Researcher: The target is a PilZ domain-containing protein from a Planctomycetota bacterium.

Target sequence: MPRNNPETGEPQMAQNQERRRHPRTSIQDLPITLDGDTPLRVRDLSQSGACFFSETPLRMMTHVRFSFDFPLPDGSNAHAEGEGVVVRCERISPALGHYEVALFFQDLYPGSDRAIRDYLEAVA

Starting minibinder sequence: MEDLSDYEILDVKLSESARERLREFIEDFEEDFGIYPALMILANQAYKILKEFGYLEAVEAIEKHRPSELRGEIVEDENGREWLRAYLKKRQ

The two are predicted to dock like this:
């Protein structure tokens, strides 16, 4: 129980530099669905977020419901779903979609963190 | 424009463990997205940490206000101790 006030924390941070806990993995052929709309093509995925292409801009700090159906190597799918927040939207070449959008996965529905982890491990 | 009359302010003294969990979130977020988490994102994470660590009075205060917007930041007192400052935007 962390009710104690452990006062000597200063040197710990210098030793505990974590390498990328949520590394980004470039993804091909994975759609993301926002608010039940037409799926968009994912550029990359991490445990905590995704970057995807959009024909239209999404407003910064917009909350959206997102979902994935991840194809697994055995031919089954794993479903992930949650609430995300738009944290970046950059205009890009029309050939890739007009915008590149980054979404932070603020809240994951039950089982979704596992589904994302399993998929990322399978495609690595 | 920041008009503090629209906000209730709640300061919470966090244990070292709670602060480390929040610091880890900030570090992970910056690594993944390349930017500092917005105050609204930070506040939502801090709220989850308050619930997990049993800060019942702080959780109740936030839930009772039912703020239309929750923001948070880390502030330092004159003794160098860090506190969570939550801003609870009043509902219209």
């Amino acid at each position: 129980m962390p009710r104690n006030n452990p006062e000597t924390g200063e040197p710990q941070m210098a030793q505990n530099q974590e390498r990328r806990r949520h590394p980004r993995t470039s993804i091909q052929d994975l759609p993301i669905t926002l608010d039940g709309d037409t799926p968009l093509r994912v550029r990359d995925l991490s445990q905590s977020g995704a970057c995807f292409f959009s024909e239209t801009p999404l407003r910064m700090m917009t909350h959206v419901r997102f979902s994935f159906d991840f194809p697994l190597p055995d031919g089954s799918n794993a479903h992930a779903e949650g609430e995300g927040v738009v944290v970046r939207c950059e205009r890009i070449s029309p050939a890739l979609g007009h915008y590149e959008v980054a979404l932070f996965f603020q809240d994951l529905y039950p089982g979704s963190d596992r589904a994302i982890r399993d998929y990322l491990e399978a495609v690595a | 424009m920041e008009d503090l009359s629209d906000y209730e302010i709640l300061d919470v003294k966090l244990s070292e463990s709670a602060r480390e969990r929040l610091r880890e979130f900030i570090e992970d977020f910056e690594e993944d997205f390349g930017i500092y988490p917005a105050l609204m994102i930070l506040a939502n994470q801090a709220y989850k940490i308050l619930k997990e660590f049993g800060y019942l009075e702080a959780v109740e205060a936030i839930e009772k206000h039912r703020p239309s917007e929750l923001r948070g930041e880390i502030v330092e007192d004159e003794n160098g101790r860090e506190w969570l400052r939550a801003y609870l935007k009043k509902r219209q």

Modeller: Every verdict on binding here, like every structure, comes from a prediction rather than a measurement.

Researcher: What do the binder edits S17V, F33V and I41M do together?

Modeller: The variant underperforms badly in silico. In the starting binder, our parent sequence, Phe33 on helix 1 rests against target Gly49, Val87, Leu103 and Phe104, while Ile41 on helix 2 meets target Met61, Val85 and Phe104. Binder Ser17 has no lasting contact. The variant cannot be placed reliably on the target. Valine may be too small to replace the ring, but the edits' effects cannot be separated.

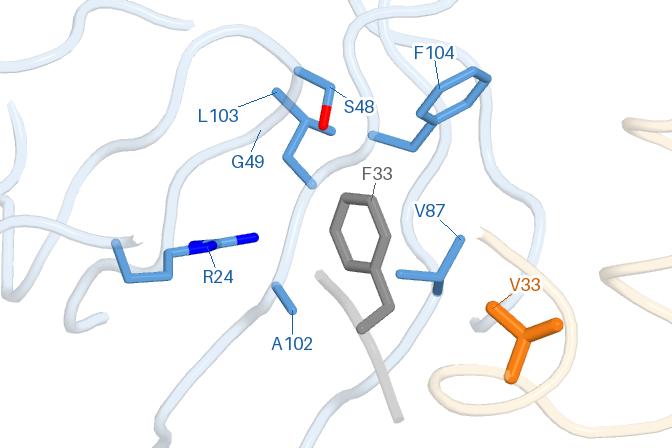
F33V is overlaid on the parent's pose near target Val87 and Phe104, with the old side chain gray, the new one orange and target residues blue. The close-ups each come from a single predicted structure, whose polar contacts are dashed; the text counts only contacts that most of the models share.

Researcher: And F29L alone?

Modeller: Predicted affinity decreases sharply. Binder Phe29, on helix 1, lies against target Phe104, and with leucine no convincing complex emerges. Leucine is also hydrophobic, so the ring's size or flat face probably matters.

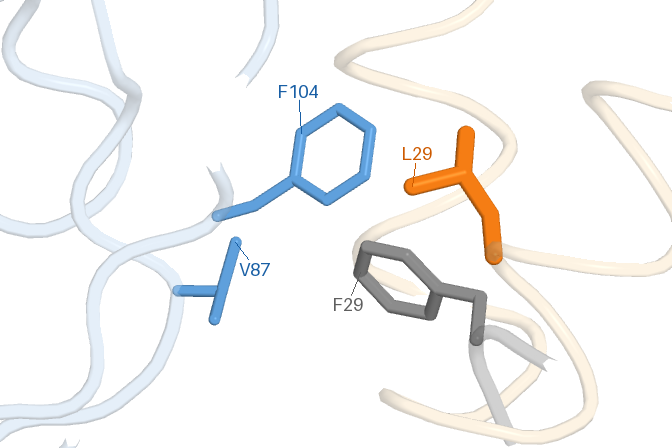
F29L is shown beside target Val87 and Phe104.

Researcher: What about E20D, I41E and N44Q?

Modeller: They come out far behind in the prediction, with no dependable pose. In the parent sequence, Asn44 on helix 2 touches target Gln106, and Glu20 has no steady partner. Replacing binder Ile41 with glutamate would push a charge into a hydrophobic patch, a plausible cause that this variant does not isolate.

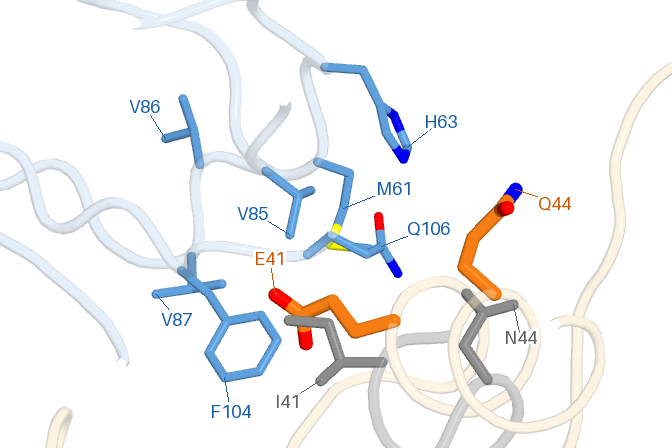
I41E and N44Q appear with target Met61, Val85, Phe104 and Gln106.

Researcher: How do S17Q, E20A and F29P fare?

Modeller: That variant is much less likely to bind, by the model, and its placement is uncertain. Of the replaced binder residues, only Phe29 holds a steady contact. Proline removes its ring from target Phe104 and may also distort helix 1, since it lacks a backbone hydrogen bond donor.

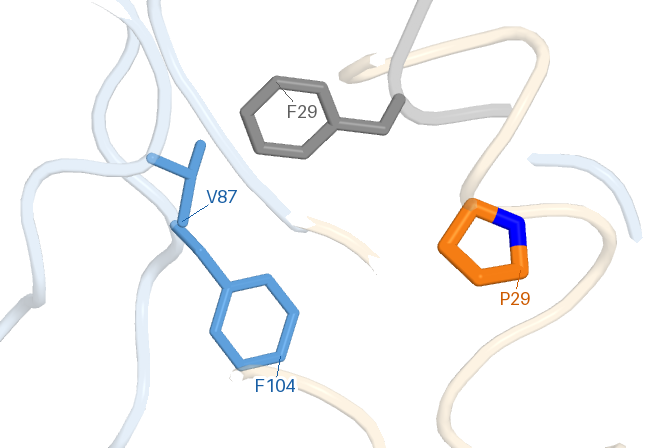
F29P is shown with target Val87 and Phe104.

Researcher: What happens with F25Q, D28W and E31W?

Modeller: The combination is predicted to be strongly deleterious. Along the parent's helix 1, Phe25 contacts target Phe104, Asp28 forms a salt bridge with target Arg21, and Glu31 leans on target Arg20. The variant has no trustworthy pose. Losing a ring beside a hydrophobic surface and losing acids beside arginines could both contribute.

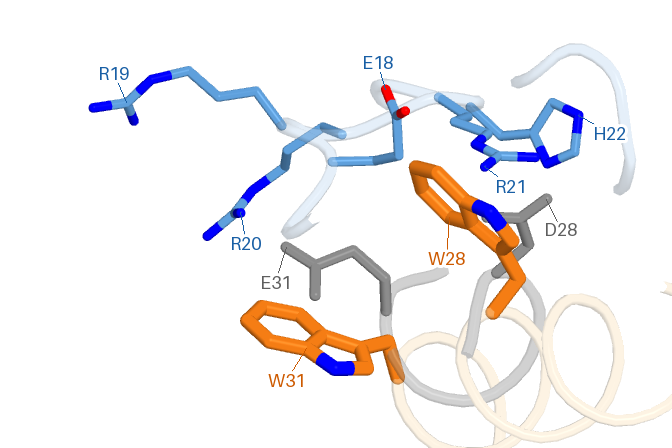
E31W and D28W are overlaid on the parent's pose near target Arg19, Arg20 and Arg21.

Researcher: And E20Q by itself?

Modeller: It is predicted to be neutral. Neither glutamate nor glutamine at this helix 1 position keeps contact with the target, so the charge seems dispensable. The parent sequence stays unchanged.

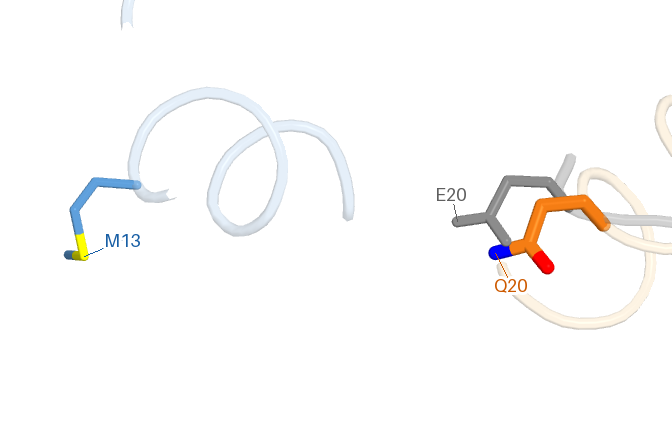
E20Q is shown with target Met13.

Researcher: What do E16L, E24D and F33I give?

Modeller: A large decrease in predicted affinity, and no reliable complex. Binder Glu16 and Glu24 have no stable contacts to lose, so suspicion falls on position 33. Isoleucine, smaller and branched near the backbone, may not cover the target surface between Gly49 and Phe104 as the ring does.

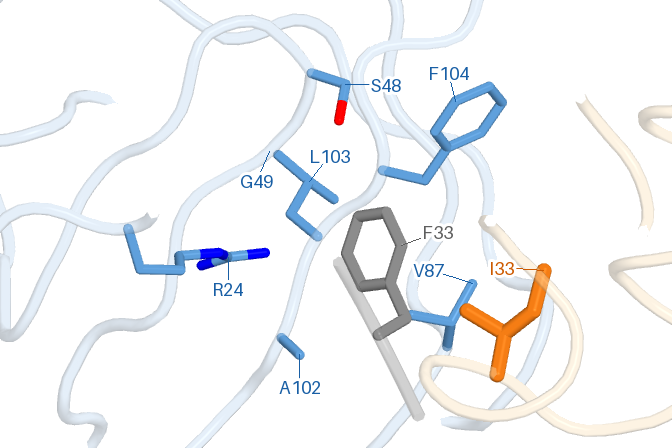
F33I is overlaid on the parent's pose among target Gly49, Val87, Leu103 and Phe104.

Researcher: How about S15Y, M40I and I41L?

Modeller: This variant underperforms in silico. Binder loop position 15 still has no steady contact, and Ile40 touches target Met61 as Met40 does. Binder Leu41 keeps target Phe104 but loses Met61 and Val85. The binder shifts: its Phe29 gains target Val87, its Phe33 gains target Ala102, and its Asn44 leaves target Gln106. Isoleucine's shape at 41 may seat helix 2 better, though the other edits could share the blame.

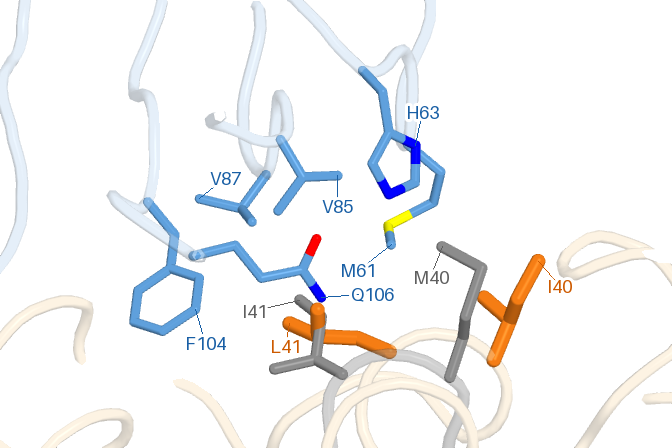
I41L and M40I appear with target Met61, Val85 and Phe104.

Researcher: And S15Y with F25L and D32I?

Modeller: They come out far behind in the prediction, without a credible pose. In the parent's helix 1, Asp32 forms a salt bridge with target Arg24 and hydrogen bonds with target Ser46 and Ser48. An isoleucine side chain can do neither. Removing the binder's Phe25 ring from target Phe104 may add to the loss.

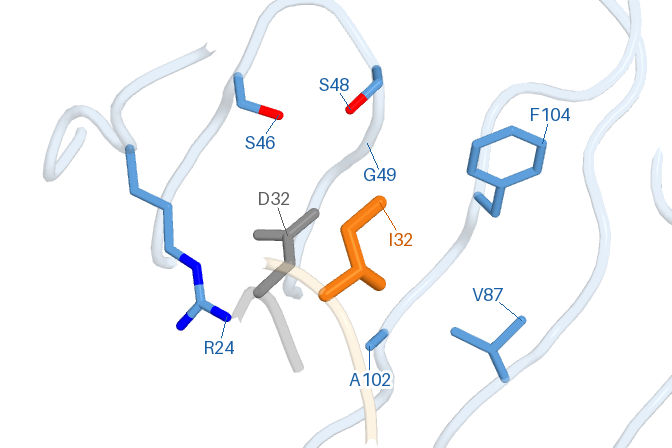
D32I is shown with target Arg24, Ser46 and Ser48.

Researcher: What does M1N do?

Modeller: It outperforms the starting design in silico and becomes the parent sequence. Neither residue at the binder's N-terminus steadily touches the target. Binder Asp32 gains a contact with target His22, but the contacts do not explain how this edit helps.

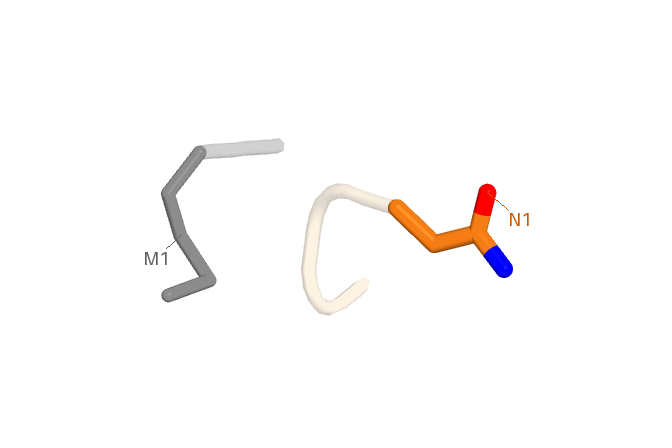
M1N is shown with the old binder overlaid on the new pose and no target residue close enough to draw.

Researcher: And F33R?

Modeller: Binding becomes far less likely, by the model, and no clear pose remains. Arginine puts a flexible, charged side chain where the binder's ring meets target Gly49, Val87, Leu103 and Phe104. This edit isolates position 33, and alongside the valine and isoleucine variants it suggests a need for a broad, nonpolar side chain.

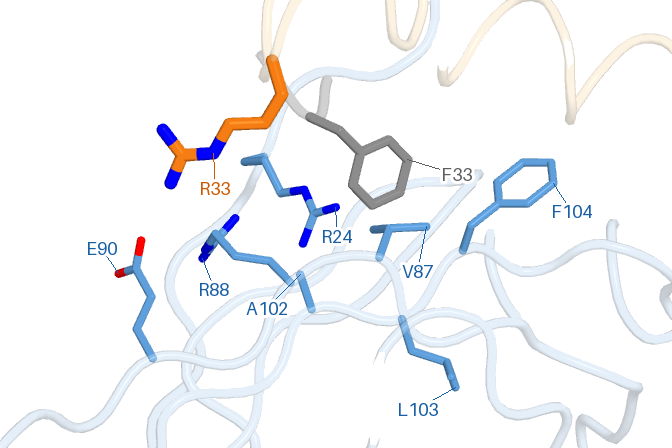
F33R is overlaid on the parent's pose near target Arg24, Val87 and Phe104.

Researcher: What comes of L22I, M40Q and P67E?

Modeller: Predicted affinity increases, and all three join the parent sequence. Binder positions 22, in helix 1, and 67, in a loop, have no lasting target contact before or after. On helix 2, Gln40 lies against target Met61 as methionine does, so a polar end seems tolerated there. A salt bridge from binder Glu27 to target Arg19 is lost, and the contacts leave the gain unexplained.

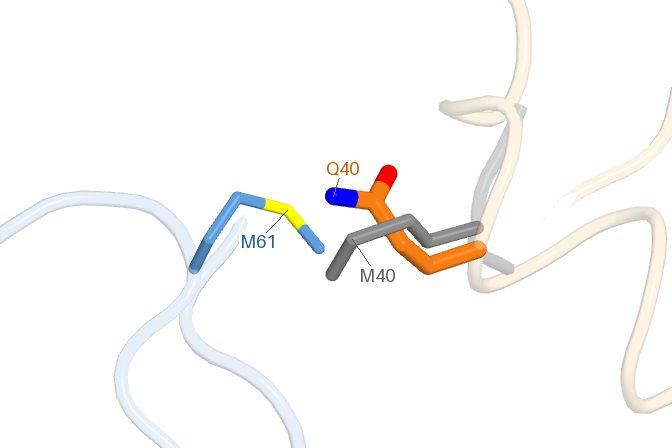
M40Q is shown beside target Met61.

Researcher: How do I9V, E31D and I35M compare?

Modeller: They come out ahead in the prediction and are carried forward. In the binder loop after helix 1, Ile35 only grazes target Val87, whereas Met35 settles against it. Binder Glu31 brushes target Arg21, and Asp31 just as lightly brushes Arg19 and Arg20. Position 9, on the binder's first strand, has no steady contact either way. Methionine's longer reach is a reasonable explanation, though no variant tests it alone.

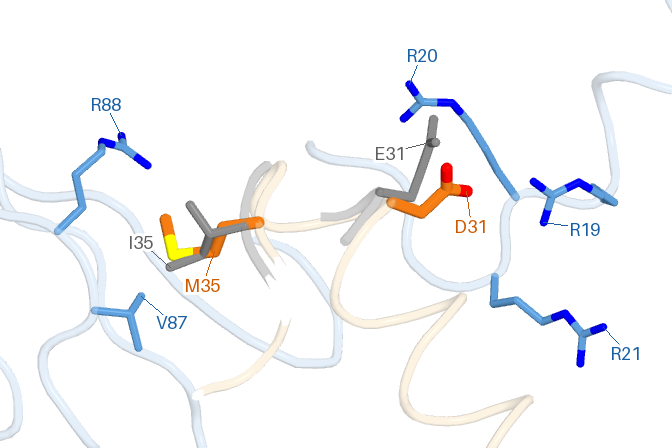
E31D and I35M appear with target Arg19, Arg20, Arg21 and Val87.

Researcher: What about D31E, D32E and I41M?

Modeller: Together they are predicted to be highly deleterious, although many contacts survive. Binder Glu31 rests on target Arg20, and binder Glu32 keeps the bonds to target Arg24, Ser46 and Ser48. However, binder Met41 trades target Phe104 for Val87 while retaining Met61, and binder Phe33 loses target Gly49. The longer acid at 32 may displace the neighbouring ring, or methionine may fit poorly at 41.

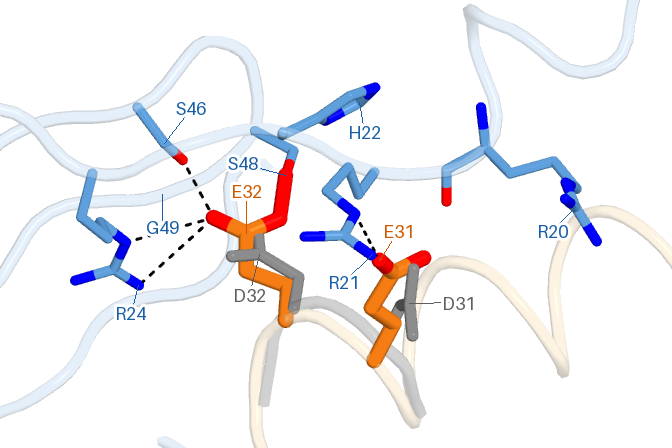
D32E and D31E are shown near target Arg20, Arg24, Ser46 and Ser48, with the old binder overlaid on the new pose.

Researcher: And N44H alone?

Modeller: It is predicted to be beneficial and enters the parent sequence. On binder helix 2, Asn44 touches only target Gln106. His44 keeps that contact and also lies against target Asp107, forming a hydrogen bond with it. The imidazole ring offers both a packing surface and a hydrogen bond donor, which probably suits this polar stretch.

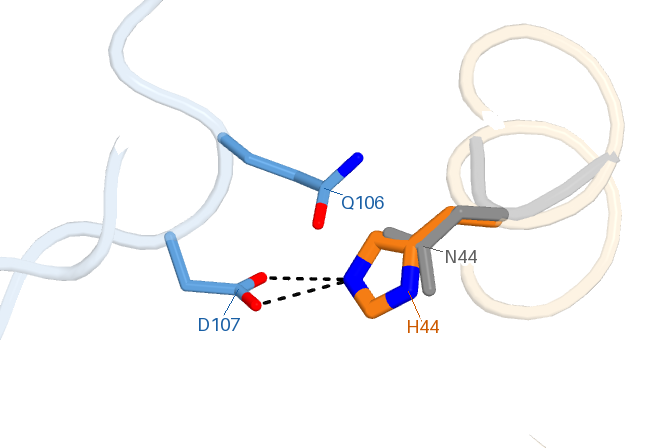
N44H is shown with target Gln106 and Asp107, with the old binder overlaid on the new pose.

Researcher: What do D32E, Q40M and H44N do?

Modeller: The variant underperforms in silico by a wide margin. The pose moves, and binder Met40 meets target His63 and Val85 instead of Met61. Binder Asn44 keeps target Gln106 but loses Asp107, undoing the histidine's gain. Binder Glu32 retains its polar partners and even adds a backbone hydrogen bond with target Arg24. Yet binder Glu27 loses its salt bridge to target Arg19, present again in the parent sequence, and binder Phe33 loses target Gly49. That last loss appears in both D32E variants, hinting that glutamate is too long, though neither isolates it.

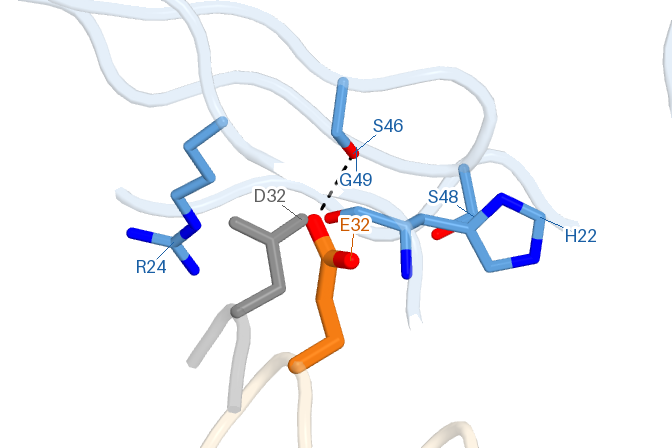
D32E is shown with target Arg24, Ser46, Ser48 and Gly49.

Researcher: And Y55D?

Modeller: Predicted affinity decreases, so the parent sequence stands. Neither tyrosine nor aspartate in this binder loop holds a target contact. The bridge from binder Glu27 to target Arg19 disappears, but it also disappears in a variant that improves, so the contacts offer no clear explanation.

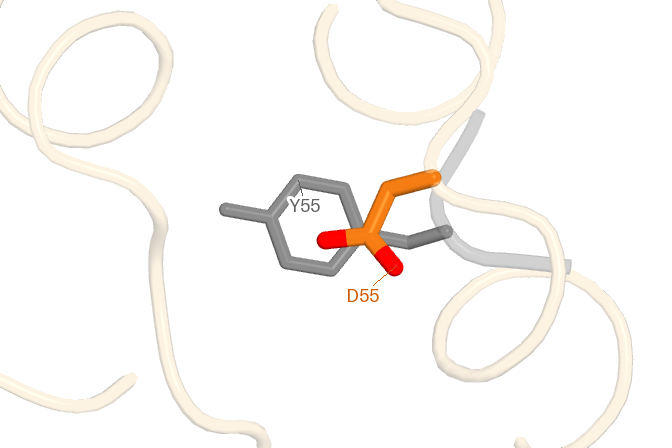
Y55D is shown with the old binder overlaid on the new pose and no target residue near enough to draw.

Researcher: Which design is best overall?

Modeller: The one carrying M1N, I9V, L22I, E31D, I35M, M40Q, N44H and P67E. It comes out far ahead of the start in the prediction, with a confidently modelled interface.

Its sequence is: NEDLSDYEVLDVKLSESARERIREFIEDFEDDFGMYPALQILAHQAYKILKEFGYLEAVEAIEKHRESELRGEIVEDENGREWLRAYLKKRQ

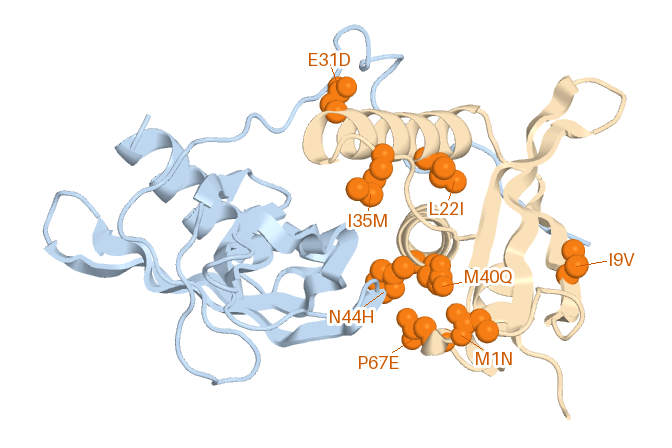
The whole final complex is shown with the target pale blue, the binder pale orange and side chains that differ from the start as orange spheres.

Researcher: What does this target want from a binder?

Modeller: The predictions favor a hydrophobic core around target Phe104, made of binder Phe25, Phe29, Phe33 and Ile41. Single edits support phenylalanine at 29 and 33, while the evidence for 25 and 41 comes from combined edits. At the rim, binder Met35 covers target Val87, and binder Ala38 and Gln40 join Ile41 against target Met61.

Around that core they favor matched polar groups. Binder position 32 appears to need the short acid aspartate, facing target Arg24, Ser46 and Ser48. Binder His44 and Lys48 engage target Gln106 and Asp107, the lysine through a hydrogen bond to the former's backbone and a salt bridge with the latter. Binder Glu27 pairs with target Arg19, though less consistently.

The predictions disfavor variants that shrink or charge the core rings, replace Ile41, or lengthen or remove the acid at 32. Even a conservative edit such as F29L can sharply lower predicted affinity, so shape seems to matter here alongside hydrophobicity and charge.